# Mutations at the interface of an antibody Fv with NapD

The target is the chaperone NapD from unclassified Acidobacteriota, possibly a single domain of it.

Target sequence: MNIASLLIYVEPQWTTHARVQLEQLPGVEVHAATAEGRLVVTVEKGDDLEMSRAIEQLGAVRGVRATTLVYHHSEPLEDESPAEGER

Starting Fv, with each chain numbered sequentially: VH: EVQLLESGGGLVQPGGSLRLSCAASGFTISGSNMNWVRQAPGKGLEWVSSILLDLGETYYADSLKGRFTISRDNSKNTLYLQMNSLRAEDTAVYYCARLVSSENAIWGQGTLVTVSS VL: QSVLTQPPSASGTPGQRVTISCTGTSSNLGDSNYVSWYQQLPGTAPKLLIYGNNLRPSGVPNRFSGSKSGTSASLAISGLRSEDFADYYCGTLDLLLVENVFGGGTRLEIK

A model of the two together, with the target as the first chain:
């Protein structure tokens, strides 16, 4: 499990469009918006590579001017064996 | 191994300039927000500047008044701080840091900048 | 002046529990903010102690714990040891200004 919280700055005239686009991305939720074009967004993915790709996709949404990583946490899924962490 | 290694500190006269470098290894700096933080002798931590992931938007503490410029060279995986018009109050240890609230947050060991006649 | 407010000092005796407070605003220590705590041993760089308000990175003993409520956060250290003598800083990202902000630091002394 891989979770991130981001602050995304969008040009004000694009905020409604960007919110719609972001909400369509898998594992992405938009939790807050301000009149200044800032959105608080969470991303949930299976691993670090998927998370990195998702963050890159957030920055590619039209009208997005800045992407700020606020919080990141990763941990094994609850049913994973500790022995699988040995390679 | 994830590491940050600062360099470029030293003694400089008031009004002078200095460029700090921070070599990153074990991660790609354009994939994270990167920061400079300073600490004057005997004082607390003071955020100086950030460059954000991917698009590279930059932010600065108001106290700098346009004297410092953060940048990065993604091909060298290196963060920079260009410091101009240095003053005695800029004397500090300068840290390069990844400050995202995550277990991957990391600080370099710092580089000392001394501004003195 | 630090942006986040911490007591300048704290103290305890070996084996005791101590807490260090950190107070901010809704934009830097509110519902959407995540608090980190850093330990700075004398003469060294800061090290991450707590992230995500209450999570410990690998290698940090479970006697260190964090919490957040309202616009305040707290670091608790139980079973105090002489090696816990250090400065402790809270840090967040201010979501309005897009700036990392720190507390003024708390010097913890072990009597």
């Amino acid at each position: 499990m891989n979770i991130a919280s981001l602050l995304i700055y969008v040009e004000p005239q694009w905020t409604t469009h960007a919110r719609v686009q972001l909400e369509q991305l898998p594992g992405v939720e938009v939790h807050a918006a301000t009149a200044e074009g800032r959105l608080v967004v969470t991303v949930e993915k299976g691993d670090d590579l998927e998370m990195s790709r998702a963050i890159e996709q957030l920055g590619a949404v039209r009208g997005v001017r800045a992407t700020t990583l606020v919080y990141h946490h990763s941990e094994p899924l609850e049913d994973e064996s500790p022995a699988e962490g040995e390679r | 191994e994830v590491q940050l290694l600062e360099s470029g500190g030293g003694l400089v006269q008031p009004g002078g300039s200095l460029r700090l470098s921070c070599a990153a290894s074990g991660f790609t700096i354009s994939g994270s927000n990167m920061n400079w933080v300073r600490q004057a002798p005997g004082k607390g931590l003071e955020w100086v500047s950030s460059i954000l992931l991917d698009l590279g938007e930059t932010y600065y503490a108001d106290s700098l008044k346009g004297r410092f410029t953060i940048s990065r060279d993604n091909s060298k995986n290196t963060l920079y701080l260009q410091m101009n018009s240095l003053r005695a109050e800029d004397t500090a240890v300068y840290y390069c840091a990844r400050l995202v609230s995550s277990e991957n947050a990391i600080w370099g060991q710092g580089t000392l900048v001394t501004v003195s006649s | 002046q630090s942006v986040l407010t911490q007591p300048p000092s704290a103290s305890g005796t070996p084996g005791q529990r101590v807490t260090i407070s950190c107070t901010g605003t809704s934009s830097n220590l509110g519902d959407s903010n995540y608090v980190s705590w850093y330990q700075q041993l004398p003469g060294t760089a800061p090290k991450l102690l707590i992230y995500g308000n209450n999570l410990r990175p690998s290698g940090v003993p479970n006697r260190f714990s964090g919490s957040k409520s309202g616009t305040s956060a707290s670091l608790a250290i139980s079973g105090l040891r002489s090696e816990d003598f250090a400065d402790y800083y809270c840090g967040t990202l201010d979501l309005l200004l897009v700036e990392n902000v720190f507390g003024g630091g708390t010097r913890l002394e072990i009597k």

Every structure described here, and every gain or loss in binding, is a computational prediction rather than a measurement.

## CDR-H3 and the surrounding loops

Step 1 combines VH L55T and S101F with VL G52Y and L95Y, and is predicted to destabilize the complex severely. In the starting design, VH S101 in CDR-H3 forms backbone hydrogen bonds with target V70 and H72, while VH L55 and VL L95 rest on target R65 and L7. The added aromatic rings may crowd the interface, but the variant has no reliable pose in which to check this. The starting design remains the incumbent.

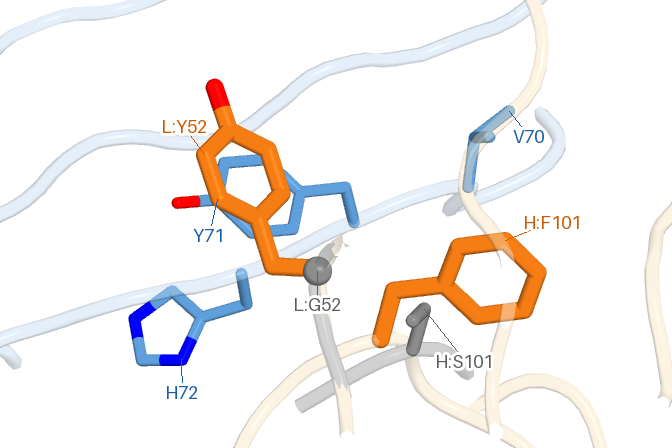
VH S101F and VL G52Y superposed on the earlier pose near target V70, Y71 and H72, with old side chains gray, new ones orange and target residues blue. Throughout, dashed lines are the polar contacts of just the one model drawn; a bond that most other predictions lack is treated as absent in the text.

Step 2, VH S101D alone, is predicted to impair binding greatly. The serine lies against target Y71, where the backbones pair. A carboxylate there may be costly to strip of water, although no dependable pose emerges to confirm it.

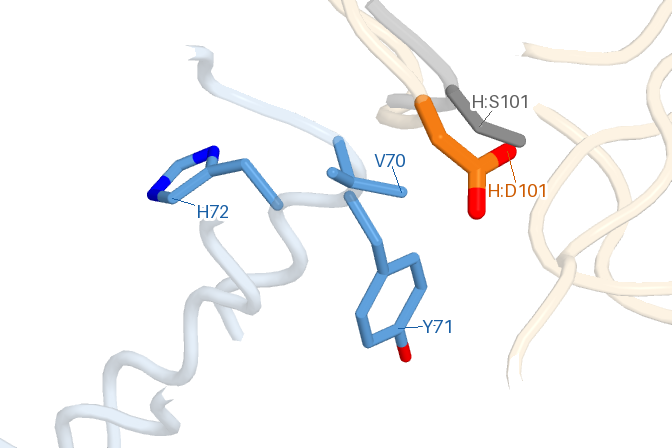
VH S101D overlaid on the earlier pose beside target V70, Y71 and H72.

Step 3 introduces VH V100T, and a large predicted destabilization follows. This CDR-H3 valine sits against target L69, V70 and Y71, and the mutant cannot be placed with confidence. Threonine keeps the shape but swaps a methyl for a hydroxyl, suggesting that the patch needs a nonpolar partner.

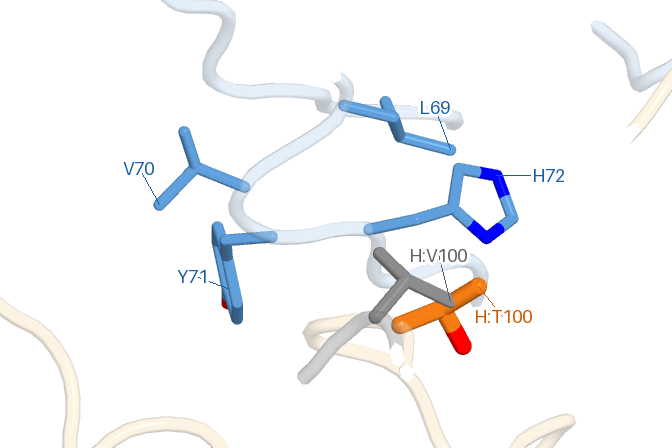
VH V100T on the earlier pose, with target L69, V70, Y71 and H72.

## CDR-H2 and the VL loops

In step 4, VH L52F and L55V together with VL L55N and L96I are predicted to improve binding. In CDR-H2, VH F52 lies against target T68, which the leucine only grazed, while VH V55 eases off target R65. VL N55 in CDR-L2 keeps target H73 but gives up Y71, and VL I96 in CDR-L3 remains peripheral. The pose shifts, bringing VH E57 onto target Y9, VL L93 onto target V70 and VH Y59 into a hydrogen bond with target R38. No single mutation can be credited, and all four enter the incumbent.

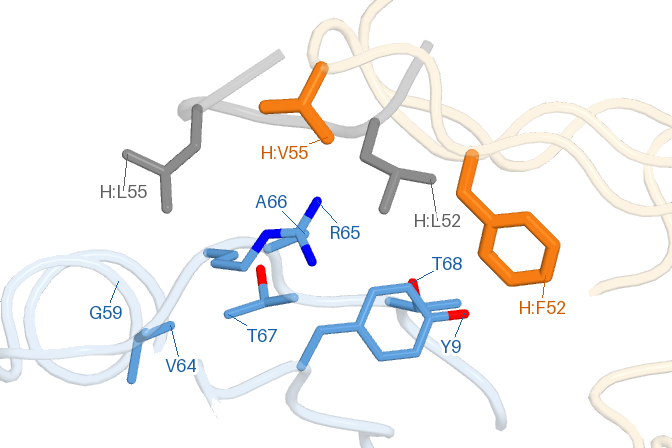
VH L52F and L55V with target Y9, G59 and V64 through T68.

Step 5, VL S32L in CDR-L1, is predicted to stabilize the complex. Serine only brushes target H31 and V40, whereas leucine settles against H31, probably covering more of the ring with its longer nonpolar side chain. VH N33 gains a hydrogen bond to target T68, and VH Y59 loses its bond to target R38. The leucine is carried forward.

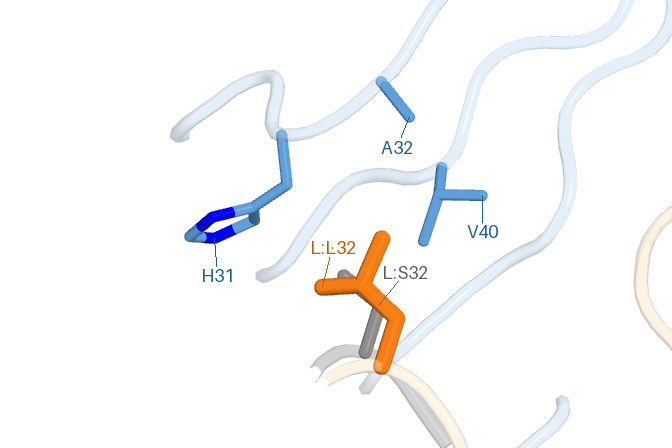
VL S32L beside target H31, A32 and V40.

Step 6 pairs VL D31E with L32G and is predicted to impair binding. Glycine gives up the contact with target H31, and VH Y59 separates from target Y9. VL position 31 makes no lasting contact with either side chain. Losing the leucine is a plausible cause, though its effect is not isolated.

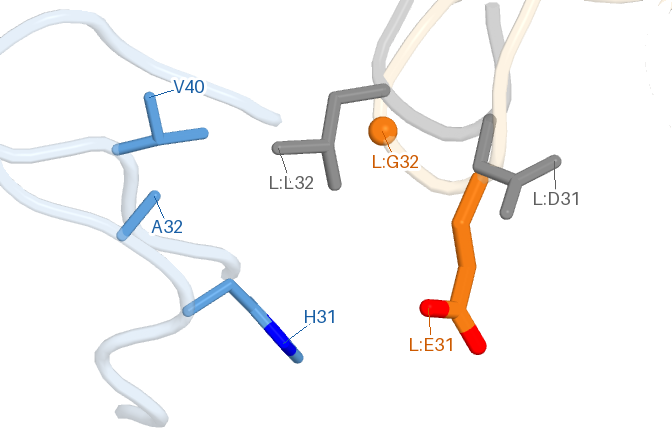
VL L32G and D31E near target H31, A32 and V40.

For step 7, VH V55L and V100G with VL L32S and N55L, the prediction is a sharply destabilized complex. Three mutations restore starting residues, and glycine removes the side chain that covers target L69 and V70. No credible pose results. Loss of nonpolar packing at VH position 100 would agree with step 3, but the reversions may also contribute.

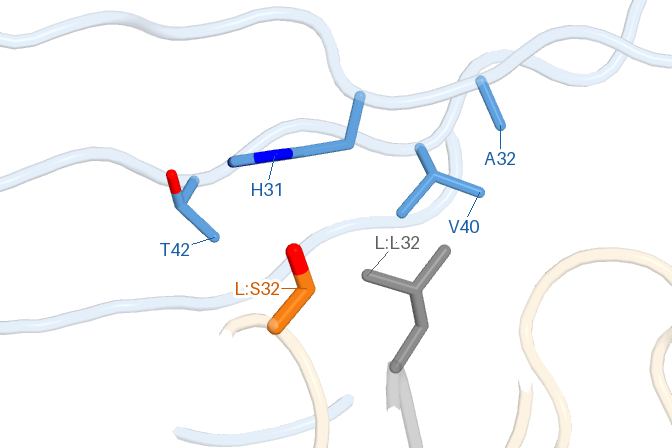
VL L32S with target H31, A32, V40 and T42.

## The target strand around Y71 and its flanks

Step 8, VH S101E, is predicted to impair binding. Glutamate retains the contact with target Y71 and the backbone bond to H72, but not the bond to V70. VH V100, L53 and Y59 lose target L69, T67 and Y9, respectively, although VH V55 reaches Y9. As with aspartate, an acidic side chain seems to disturb the backbone pairing.

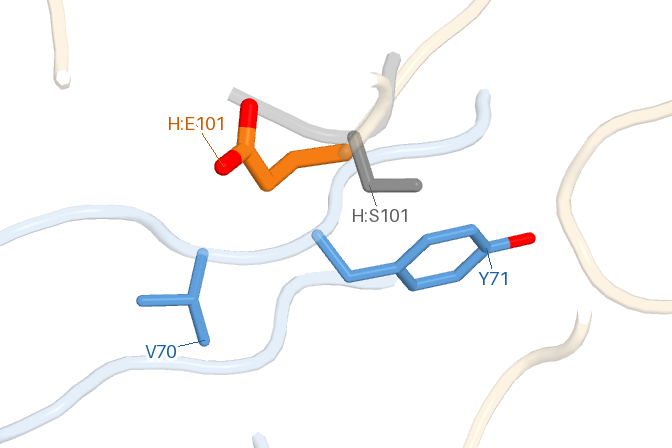
VH S101E next to target V70 and Y71.

Step 9 makes VH Y59L with VL Y51H, L95V and I96Q, and is predicted to destabilize the complex greatly. In the incumbent, VH Y59 both touches and hydrogen-bonds to target Y9, and the framework residue VL Y51 does the same with target H73. VL L95 skims target V40, and the VL I96 backbone bonds to target R38. Shorter replacements for the tyrosines may not reach their partners, but the pose is too uncertain to assign a cause.

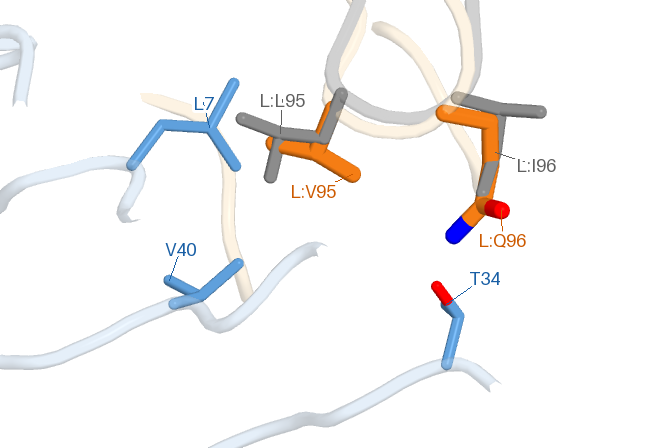
VL L95V and I96Q superposed on the earlier pose near target L7, T34 and V40.

With VH S101E and VL D31E in step 10, binding is predicted to be severely impaired. VH E101 keeps only its backbone bond to target H72. VH V100 leaves target L69 and V70, and VH N33 loses its bond to target T68. VL E31 has no stable contact, so it is unclear why the penalty exceeds that of step 8.

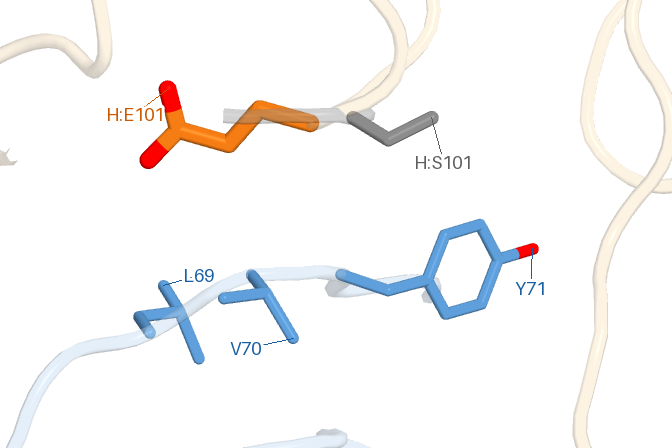
VH S101E with target L69, V70 and Y71.

Step 11, VH V55I with VL Y34L, Y51D and N55R, is predicted to destabilize the complex substantially. VL D51 and R55 both lose target H73, and VL L34 keeps target Y71 but not S5. In the shifted pose, VH I55 and F52 reach target Y9 and L7, but the VH S101 bond to target V70 disappears. The charged replacements probably suit H73 less well than the neutral tyrosine and asparagine do.

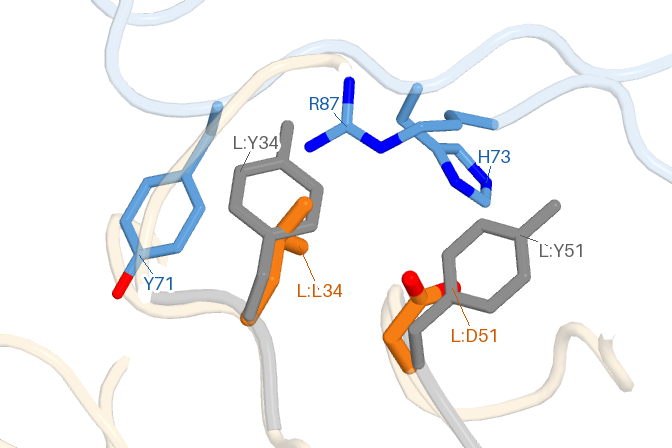
VL Y34L and Y51D near target Y71, H73 and R87, with the old binder laid onto the new pose.

## The loops facing target A66 to Y71

In step 12, VH N33D and D54N are predicted to stabilize the complex. VH D33 in CDR-H1 preserves the hydrogen bonds to target T68 and the L69 backbone, and now also nestles against T68. In CDR-H2, VH D54 had no persistent partner, whereas N54 contacts target A66 and hydrogen-bonds to T67. Carboxylate is a strong acceptor and an amide can also donate, so each may better match its site, though their contributions are not separated. VL V98 gains target Y9, while VH Y59 loses its hydrogen bond to that residue. Both mutations join the incumbent.

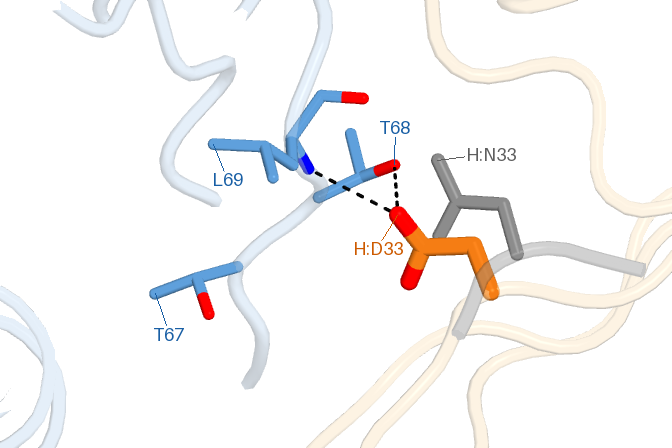
VH N33D beside target T67, T68 and L69.

Step 13, VL Y34V in CDR-L1, is predicted to impair binding. Tyrosine spans target S5 and Y71, but valine reaches only Y71, as leucine did in step 11, so the ring's reach appears to matter. VL L93 gains target V70, while VH D33 loses its bond to target T68 and VH F52 leaves target Y9.

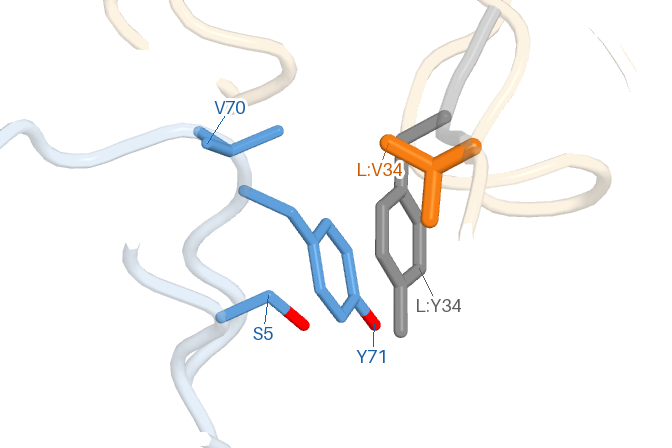
VL Y34V with target S5, V70 and Y71.

A large predicted destabilization accompanies step 14, which combines VH D33E and F52N with VL Y34D and V98T. The mutations lengthen the hydrogen-bonding partner of target T68 and L69, remove the rings on target Y9 and Y71, and add a hydroxyl near target L7, Y9 and R38. Any could be responsible, and no trustworthy pose is obtained.

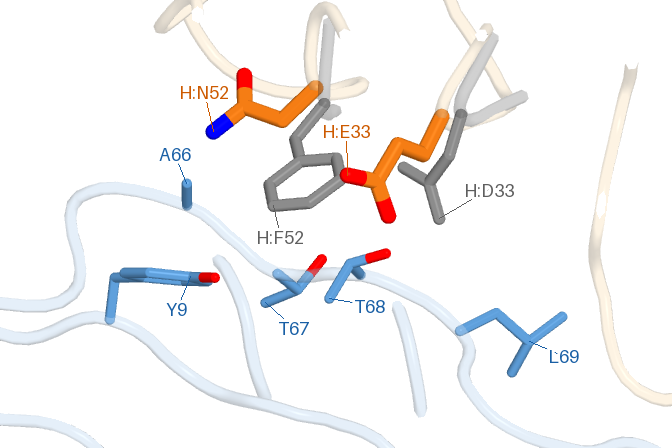
VH D33E and F52N overlaid on the earlier pose, with target Y9 and A66 through L69.

Step 15, VH N54L and S101V with VL L32Y and N55Q, is predicted to impair binding severely. Leucine lacks the amide that can bond to target T67, and the other mutations enlarge side chains that meet target Y71, H31 and H73. Crowding is possible, but the variant's placement is unresolved.

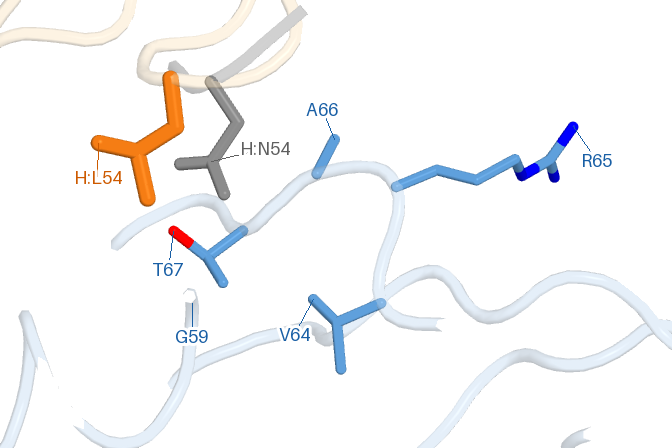
VH N54L on the earlier pose near target G59 and V64 through T67.

## The interface as a whole

The best design is that of step 12, which is predicted to bind far better than the starting Fv and has a confidently modelled interface. It carries VH N33D, L52F, D54N and L55V, and VL S32L, L55N and L96I.

Final sequence: VH: EVQLLESGGGLVQPGGSLRLSCAASGFTISGSDMNWVRQAPGKGLEWVSSIFLNVGETYYADSLKGRFTISRDNSKNTLYLQMNSLRAEDTAVYYCARLVSSENAIWGQGTLVTVSS VL: QSVLTQPPSASGTPGQRVTISCTGTSSNLGDLNYVSWYQQLPGTAPKLLIYGNNNRPSGVPNRFSGSKSGTSASLAISGLRSEDFADYYCGTLDLILVENVFGGGTRLEIK

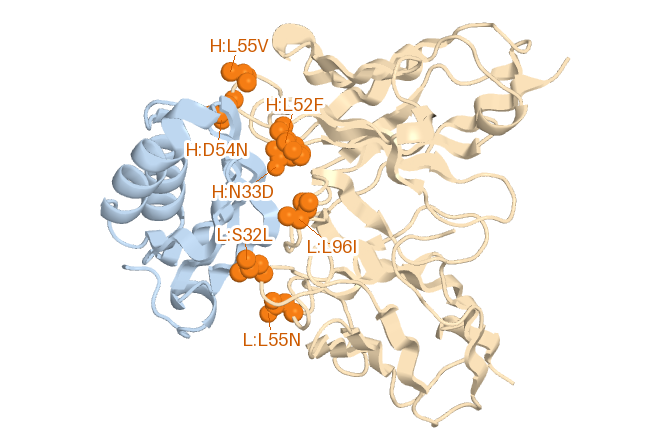
The final complex, with the target pale blue, the Fv pale orange and side chains that differ from the start as orange spheres.

The predictions favor a binder that follows the target strand from R65 to H73. At its center, they favor nonpolar valine at VH 100 against target L69 and V70, and small, neutral serine at VH 101 pairing with the target backbone. Single mutations also support leucine at VL 32 against target H31 and tyrosine at VL 34 across target S5 and Y71.

Support for the other positions comes from combined mutations or modelled contacts alone. Short hydrogen-bonding residues, VH D33 and N54, meet target T67 to L69, and VH E57 forms a salt bridge with target R65. VH F52, VH Y59 and VL V98 surround target Y9, while neutral VL Y51 and N55 hold target H73.

The predictions disfavor acidic residues at VH 101, added polarity at VH 100 and shorter side chains at VL 32 or 34. Less certainly, they also disfavor charged residues facing target H73.